The target is the replication-relaxation protein from Mycobacteriales.

Target sequence: MSARSRTGVGGLSERDVELLRLLSVLRLLNGGQLQRLLVSDGSPATRARRARSVLQRLYIRGLVGRLDRRVGGIRAGSDGFVYRLTSRGFTALAQIDGSPRRRVASEPGERFVAHVLAVSELYVGLVETTRDANETSLRLVSFDAEPACWRRYPAAHGGTSTIRPDAFVQTGDGERGYVHFIECDMATESLTTIRAKCRSYVSYWRSGSEQRRIGTFPRVLWVVPNTARAERIAGVIRHLPVEVRPLFAVTTAENSIGLLLGQSNEAPTLKGGES

Starting minibinder sequence: MLRVEVEGQTLELRRKPDHYSVKQELDDEPEHLGEGRTVAAETDEGEFWVFYSFFRDDDGDVFAVAQAFPRERE

Structure prediction before any mutation:
């Protein structure tokens, strides 16, 4: 036996590695989200059983961990435990394909868990809508979550500034490509905080850094839980200088997948966001 | 196709669902690089806010990146 067998990477199936990669990118996923991502065929009972088998195996090997049931998603849903990579999980994935080693987050709070799971849900919805390439021209080209979606840039007044989107998403519909920065709003931040974030995106846009990097500037999409919150954020956008309002759009979580894929609200207004 | 003149450059923007955009290599170097700018433009297709910047890539080629959104303010 080689020394590689003692590092915990031996005997991992292709599905095991896929689960590790998902958690590396998204940081947190609940059992239902993992089932929807990993297993798309078979009866509902068979799919659930296969997903539990992968999760059990990786949990027993110490490659994934579970958050306490009273943290976050347990009260909000019925989708089982919330999972994350352990330090051993990150090490195993790095050995398999060179993925970056990342620090394991310590004790997450309930709001942090809910927020990360909302970002993960966006990813899951995009995957479910785009994965049958023989049946649709819609595509998920890339999805960067935190911290890969963060951007540093030289500020106009000197120093270095950072924007911290929740995600950076590239999609397509077979004819056109779409690029978005995502702000998942859980209706917990003040409107003053929302306004400051919008100003940071305007500052980043003015720097030219993203345009040089990718040849365009992503639309900034606020994804919110309901229409009442959407109206409040639209109000913040309306108080920005009129010439920068088109950088922003607002949608509900329910409508977000269609909008990201160019399938709904082809010309949303600033009340619902313009893109 | 939307044609826009900014800082002496003619840009040909491609249609998207609710705006126009382009990344276009330039033959003539613009006077300013790096900064994102916004101007109001009147075109045969209507009035637009045009977001643009000029930059030099790692190979030394100069590009414009531009997005044009319908201008609907009274």
């Amino acid at each position: 036996m080689s020394a590689r067998s003692r590092t915990g990477v031996g005997g991992l199936s292709e599905r095991d590695v896929e689960l590790l990669r998902l958690l590396s990118v998204l940081r947190l996923l609940n059992g239902g989200q993992l089932q929807r991502l990993l297993v798309s065929d078979g009866s509902p009972a068979t799919r659930a059983r296969r997903a539990r088998s992968v999760l059990q195996r990786l949990y027993i090997r110490g490659l994934v961990g579970r958050l306490d049931r009273r943290v976050g998603g347990i009260r909000a849903g019925s989708d089982g435990f919330v999972y994350r990579l352990t330090s051993r999980g990150f090490t195993a994935l790095a050995q398999i394909d060179g993925s970056p080693r990342r620090r394991v987050a310590s004790e997450p709070g309930e709001r942090f868990v809910a927020h990360v799971l909302a970002v993960s849900e966006l990813y899951v919805g995009l995957v479910e809508t785009t994965r049958d390439a023989n049946e649709t021209s819609l595509r998920l080209v890339s999805f960067d979550a935190e911290p890969a979606c963060w951007r540093r840039y030289p500020a106009a007044h000197g120093g270095t500034s950072t924007i911290r989107p929740d995600a950076f998403v590239q999609t397509g519909d077979g004819e056109r490509g779409y690029v978005h920065f995502i702000e998942c709003d859980m209706a917990t931040e003040s409107l003053t905080t929302i306004r400051a974030k919008c100003r940071s995106y305007v500052s980043y846009w003015r720097s030219g850094s993203e345009q040089r990097r990718i040849g365009t500037f992503p639309r900034v999409l606020w994804v919110v839980p309901n229409t009442a919150r959407a109206e409040r954020i639209a109000g913040v956008i309306r108080h920005l200088p009129v010439e920068v309002r088109p950088l922003f759009a607002v949608t509900t979580a329910e409508n977000s997948i269609g909008l990201l894929l160019g399938q709904s609200n082809e010309a949303p207004t600033l009340k619902g966001g313009e893109s | 196709m939307l044609r826009v003149e900014v800082e002496g450059q003619t840009l040909e923007l491609r249609r998207k669902p609710d705006h126009y955009s382009v990344k276009q290599e330039l033959d003539d170097e613009p006077e300013h690089l790096g900064e994102g700018r916004t101007v109001a433009a009147e075109t045969d297709e209507g009035e637009f806010w045009v977001f643009y910047s000029f930059f030099r890539d790692d190979d030394g080629d100069v590009f414009a990146v531009a997005q044009a959104f319908p201008r609907e303010r009274e």

All structures and binding outcomes described here are computational predictions, not measurements.

## K23A

The binder's K23, on strand 3, only grazes the target's G215. What does the mutation K23A do?

Predicted affinity stays about the same. Alanine grazes G215 too, suggesting that lysine's length and charge add little. The starting design remains the running best.

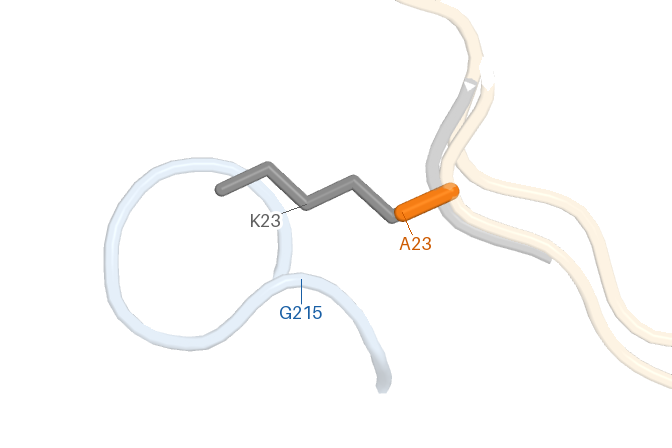
K23A near target G215, with the old side chain gray, the new one orange and the target blue. In every panel, a dashed line is a polar contact in that particular model; the description keeps to bonds found in a majority of the models.

## G36A and T38A

The binder's loop residue G36 makes a backbone-to-backbone hydrogen bond with target R206, and its T38, on strand 4, rests against target E243. What if both become alanine?

The variant is predicted to bind far better and becomes the running best. The old contacts survive, both alanines now meet the target's W205, and A36 also packs against R206. Elsewhere, binder K16 gains a hydrogen bond to target G177. Small nonpolar groups probably suit the tryptophan ring, though neither mutation can be credited alone.

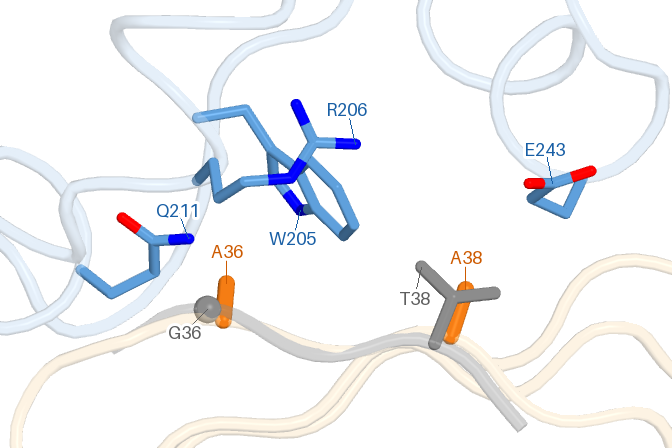
G36A and T38A with target W205, R206, Q211 and E243.

## K23Q

Binder K23 still just brushes target G215. Does K23Q, polar but uncharged, make a difference?

The modelled interaction is essentially unchanged, so the running best stands. Glutamine brushes G215 as well, while binder D58 loses its salt bridge to target R212. Neither that bridge nor the side chain at 23 seems decisive.

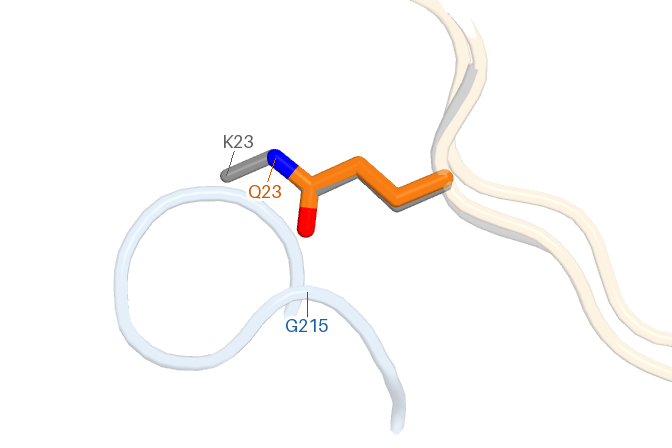
K23Q beside target G215.

## K16Q

In a binder loop, K16 lies against target R176 and hydrogen-bonds to the backbone of target G177. How does K16Q fare?

Predicted affinity decreases sharply, and the mutation is dropped. Glutamine hardly reaches R176, the binder shifts, and its R56 and D58 lose their bonds to target R212. The cost may come from this repositioning more than from any need for lysine itself.

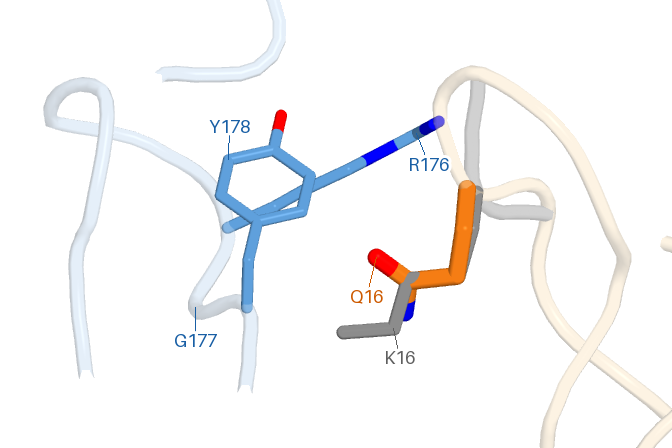
K16Q with target R176, G177 and Y178.

## R15H

Next door, on strand 2, binder R15 has a backbone hydrogen bond to target R176. What would you expect of R15H?

This variant is predicted to bind worse and is set aside. Histidine makes no lasting target contact, and as the binder moves, its K16, P17 and R56 lose contacts too. A side chain can apparently influence a backbone bond, perhaps by setting the local shape.

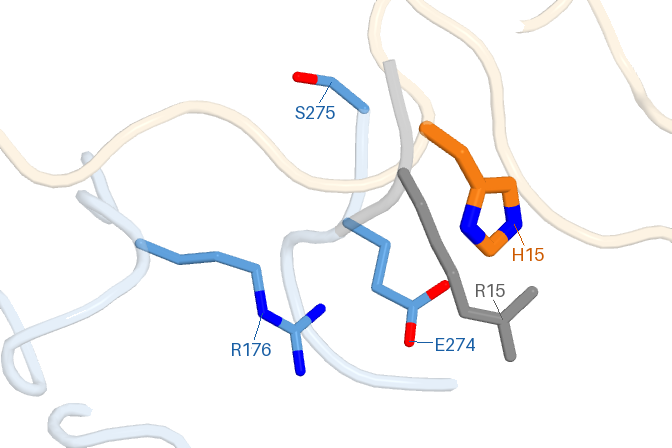
R15H with target R176, E274 and S275.

## F51Y

Binder F51, on strand 5, sits against the target's W205, E243, P246 and L247. What follows when F51Y adds a hydroxyl?

The modelled interaction gets stronger, making this the running best. Tyrosine keeps those neighbours and hydrogen-bonds to the backbone of E243, while binder F55 gains contact with target G208 and Q211. The likely benefit is a polar bond added without giving up the hydrophobic patch.

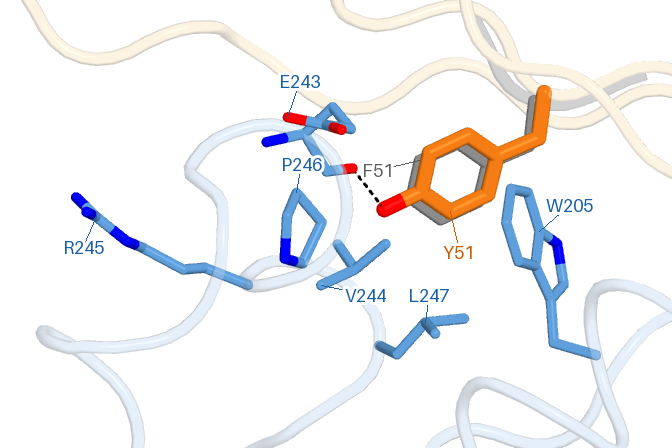
F51Y with target W205, E243, V244, R245, P246 and L247.

## M1R, R37F and A38V

The binder's M1 has no stable target contact. On strand 4, its R37 skims target W205, and its A38 packs against W205 and E243. What do M1R, R37F and A38V do together?

The variant is expected to be a far weaker binder and is discarded. It cannot be placed reliably on the target, so its contacts are unknown. Branched valine may crowd a space that suits alanine, but the mutations cannot be separated.

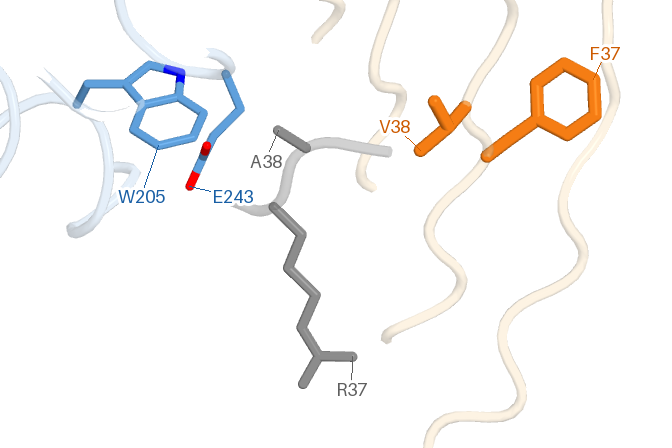
A38V and R37F laid onto the earlier design's pose, with target W205 and E243.

## A41V

Further along strand 4, binder A41 makes no consistent contact with the target. Does A41V matter?

Predicted affinity decreases greatly, so alanine stays. Valine makes no consistent contact either, yet the binder shifts, its P30 and H32 gaining contacts while its R56 lets go of target R212. Direct contacts do not explain this; the extra bulk might disturb the binder's own packing.

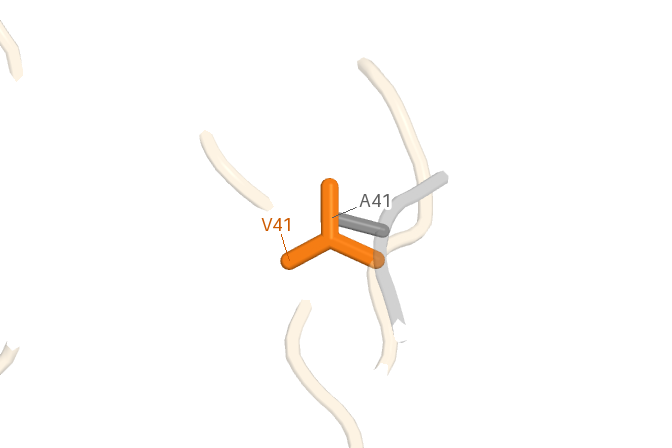
A41V, with no target residue close enough to draw.

## M1D, R15L and F69Q

In the running best, neither M1 nor R15 touches the target steadily, while F69, on strand 6, leans on target R219 and P246. Where do M1D, R15L and F69Q lead?

The modelled interaction gets much weaker, with no dependable pose, and the variant is dropped. Losing an aromatic ring against proline is a plausible cause, although position 15 has already proved sensitive.

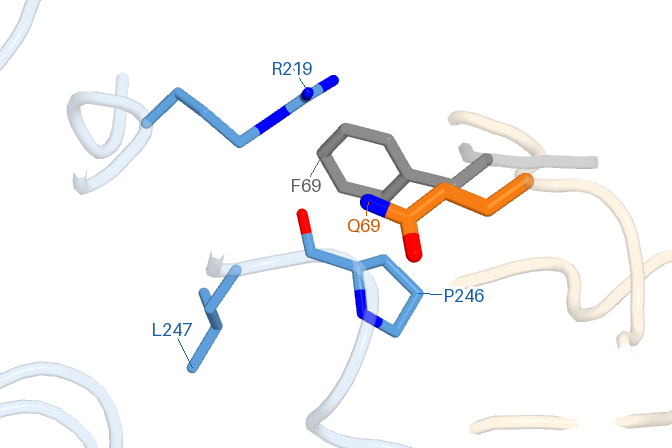
F69Q laid onto the earlier design's pose, with target R219, P246 and L247.

## A36M, R56D and Q67Y

Binder A36 nestles against target W205 and R206, binder R56 has a backbone hydrogen bond to target R212, and binder Q67, on strand 6, hydrogen-bonds to target T216 and F217. What about A36M, R56D and Q67Y?

Together they are predicted to bind far worse, and none is kept. No trustworthy complex emerges. Methionine may be too large, aspartate reverses a charge, and tyrosine may break glutamine's bonds; any could be responsible.

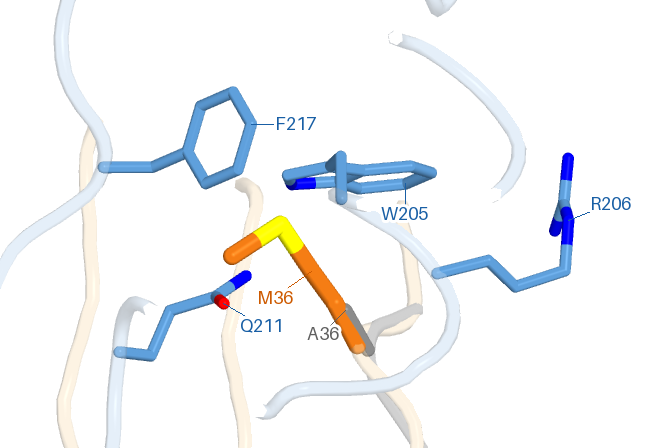
A36M laid onto the earlier design's pose, with target W205, R206, Q211 and F217.

## D18Y, K23H and R37I

The binder's loop residue D18 forms a salt bridge with target R219, while its K23 and R37 lightly touch target G215 and W205, respectively. How do D18Y, K23H and R37I turn out?

A much weaker binder is expected, so the running best holds. The pose is too uncertain to read. Loss of the charge pair is the natural suspect, but no variant isolates it.

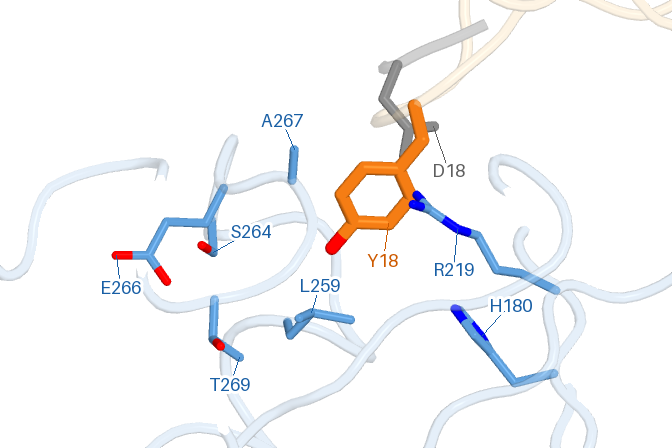
D18Y with nearby target residues, including H180, R219 and L259.

## K16N

In the running best, K16 now only grazes target G177. What happens with K16N?

Predicted affinity holds about level, and the variant is not adopted. Asparagine grazes target R176, and binder F55 loses contact with target G208. Positive charge therefore seems dispensable here. The contacts do not explain why glutamine, tried in an earlier background, behaves so differently.

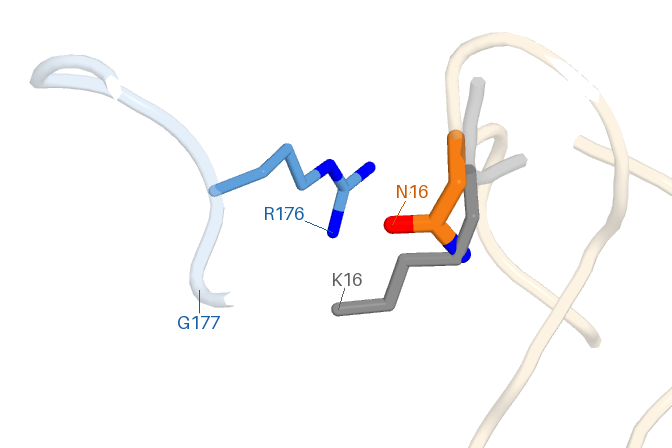
K16N with target R176 and G177.

## G34Q

The binder's loop residue G34 skims target R206, S207 and G208. What does giving it a side chain, with G34Q, change?

The variant is predicted to bind about as well, and glycine stays. Glutamine does hydrogen-bond to the backbone of S207, but such a bond may merely replace one with water.

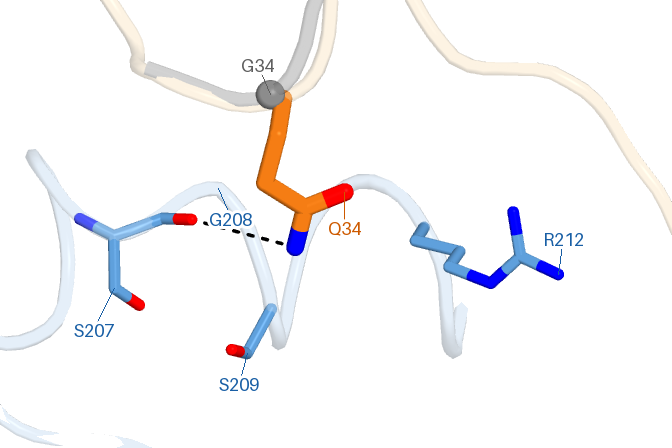
G34Q with target S207, G208, S209 and R212.

## K16N, K23Q and Y51L

Binder K16 and K23 brush target G177 and G215, respectively. Binder Y51 packs against target W205, E243, P246 and L247 and bonds to the E243 backbone. What comes of combining K16N, K23Q and Y51L?

Predicted affinity increases, and all three enter the running best. Leucine retains W205 and L247 without the hydrogen bond, N16 and Q23 remain peripheral, and binder E35 now meets target R206. Hydrophobic fit may thus matter more at 51 than the bond. Each lysine mutation is neutral alone, which points toward leucine, but a joint effect remains possible.

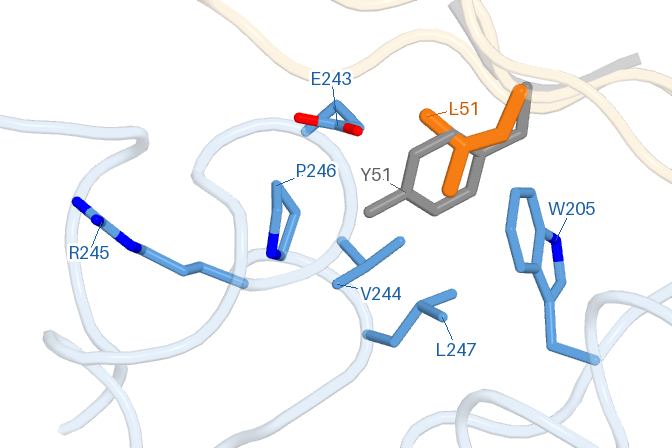
Y51L with target W205, E243, V244, R245, P246 and L247.

## N16Q, E35P and V65A

Binder N16 grazes target R176, binder E35 rests on target R206, and binder V65, on strand 6, packs against target Q211 and G215. What is the effect of N16Q, E35P and V65A?

The modelled interaction gets far weaker, and the variant is dropped. Q16 packs against R176, but P35 hardly reaches R206 and A65 loses G215. The binder shifts, and its Q67 loses the bond to target T216. Lost packing or a stiffened loop could contribute, and glutamine at 16 again accompanies a shift.

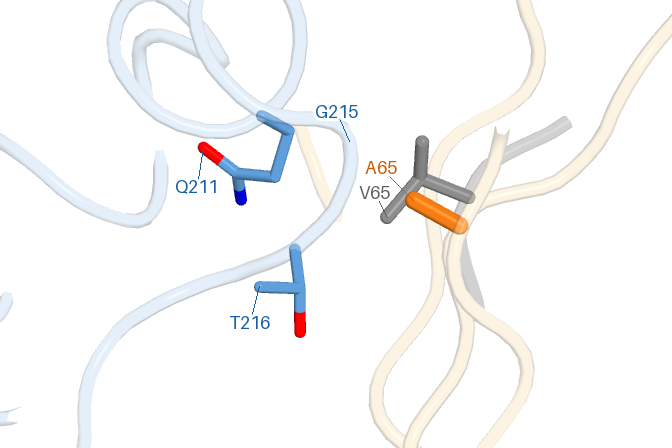
V65A with target Q211, G215 and T216.

## What the target wants

The best design overall carries K16N, K23Q, G36A, T38A and F51L, and is predicted to bind far better than the start.

Final sequence: MLRVEVEGQTLELRRNPDHYSVQQELDDEPEHLGEARAVAAETDEGEFWVLYSFFRDDDGDVFAVAQAFPRERE

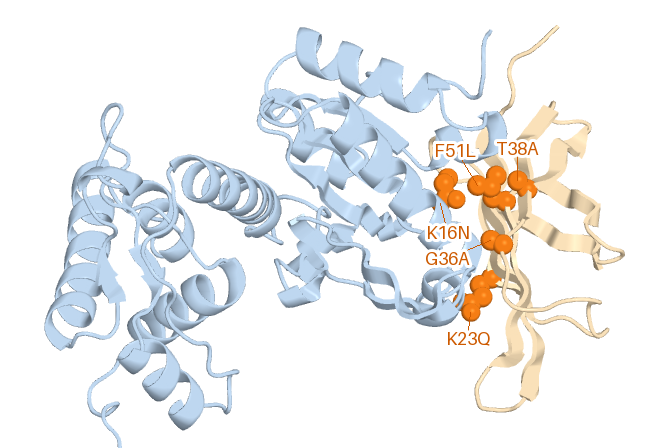
The final complex, with the target pale blue, the binder pale orange and side chains that differ from the start as orange spheres.

The predictions favor nonpolar packing around the target's W205: small alanines at binder positions 36 and 38, with 36 keeping its backbone bond to target R206, and leucine or tyrosine at 51, reaching target L247.

They also favor keeping the binder's acidic D18 against target R219, its aromatic F69 on target P246, its V65 on target Q211 and G215, and its Q67 amide bonded to target T216 and F217, though these are changed only alongside other mutations. The binder's aromatic W49, on target V242 and E243, and F55, on target R212, also carry the interface but are untested.

Binder positions 23 and 34 tolerate the single mutations tried, and 16 accepts lysine or asparagine. The predictions disfavor glutamine at 16, histidine at 15 and valine at 41, each of which shifts the binder, and, less certainly, added bulk at 36 and 38.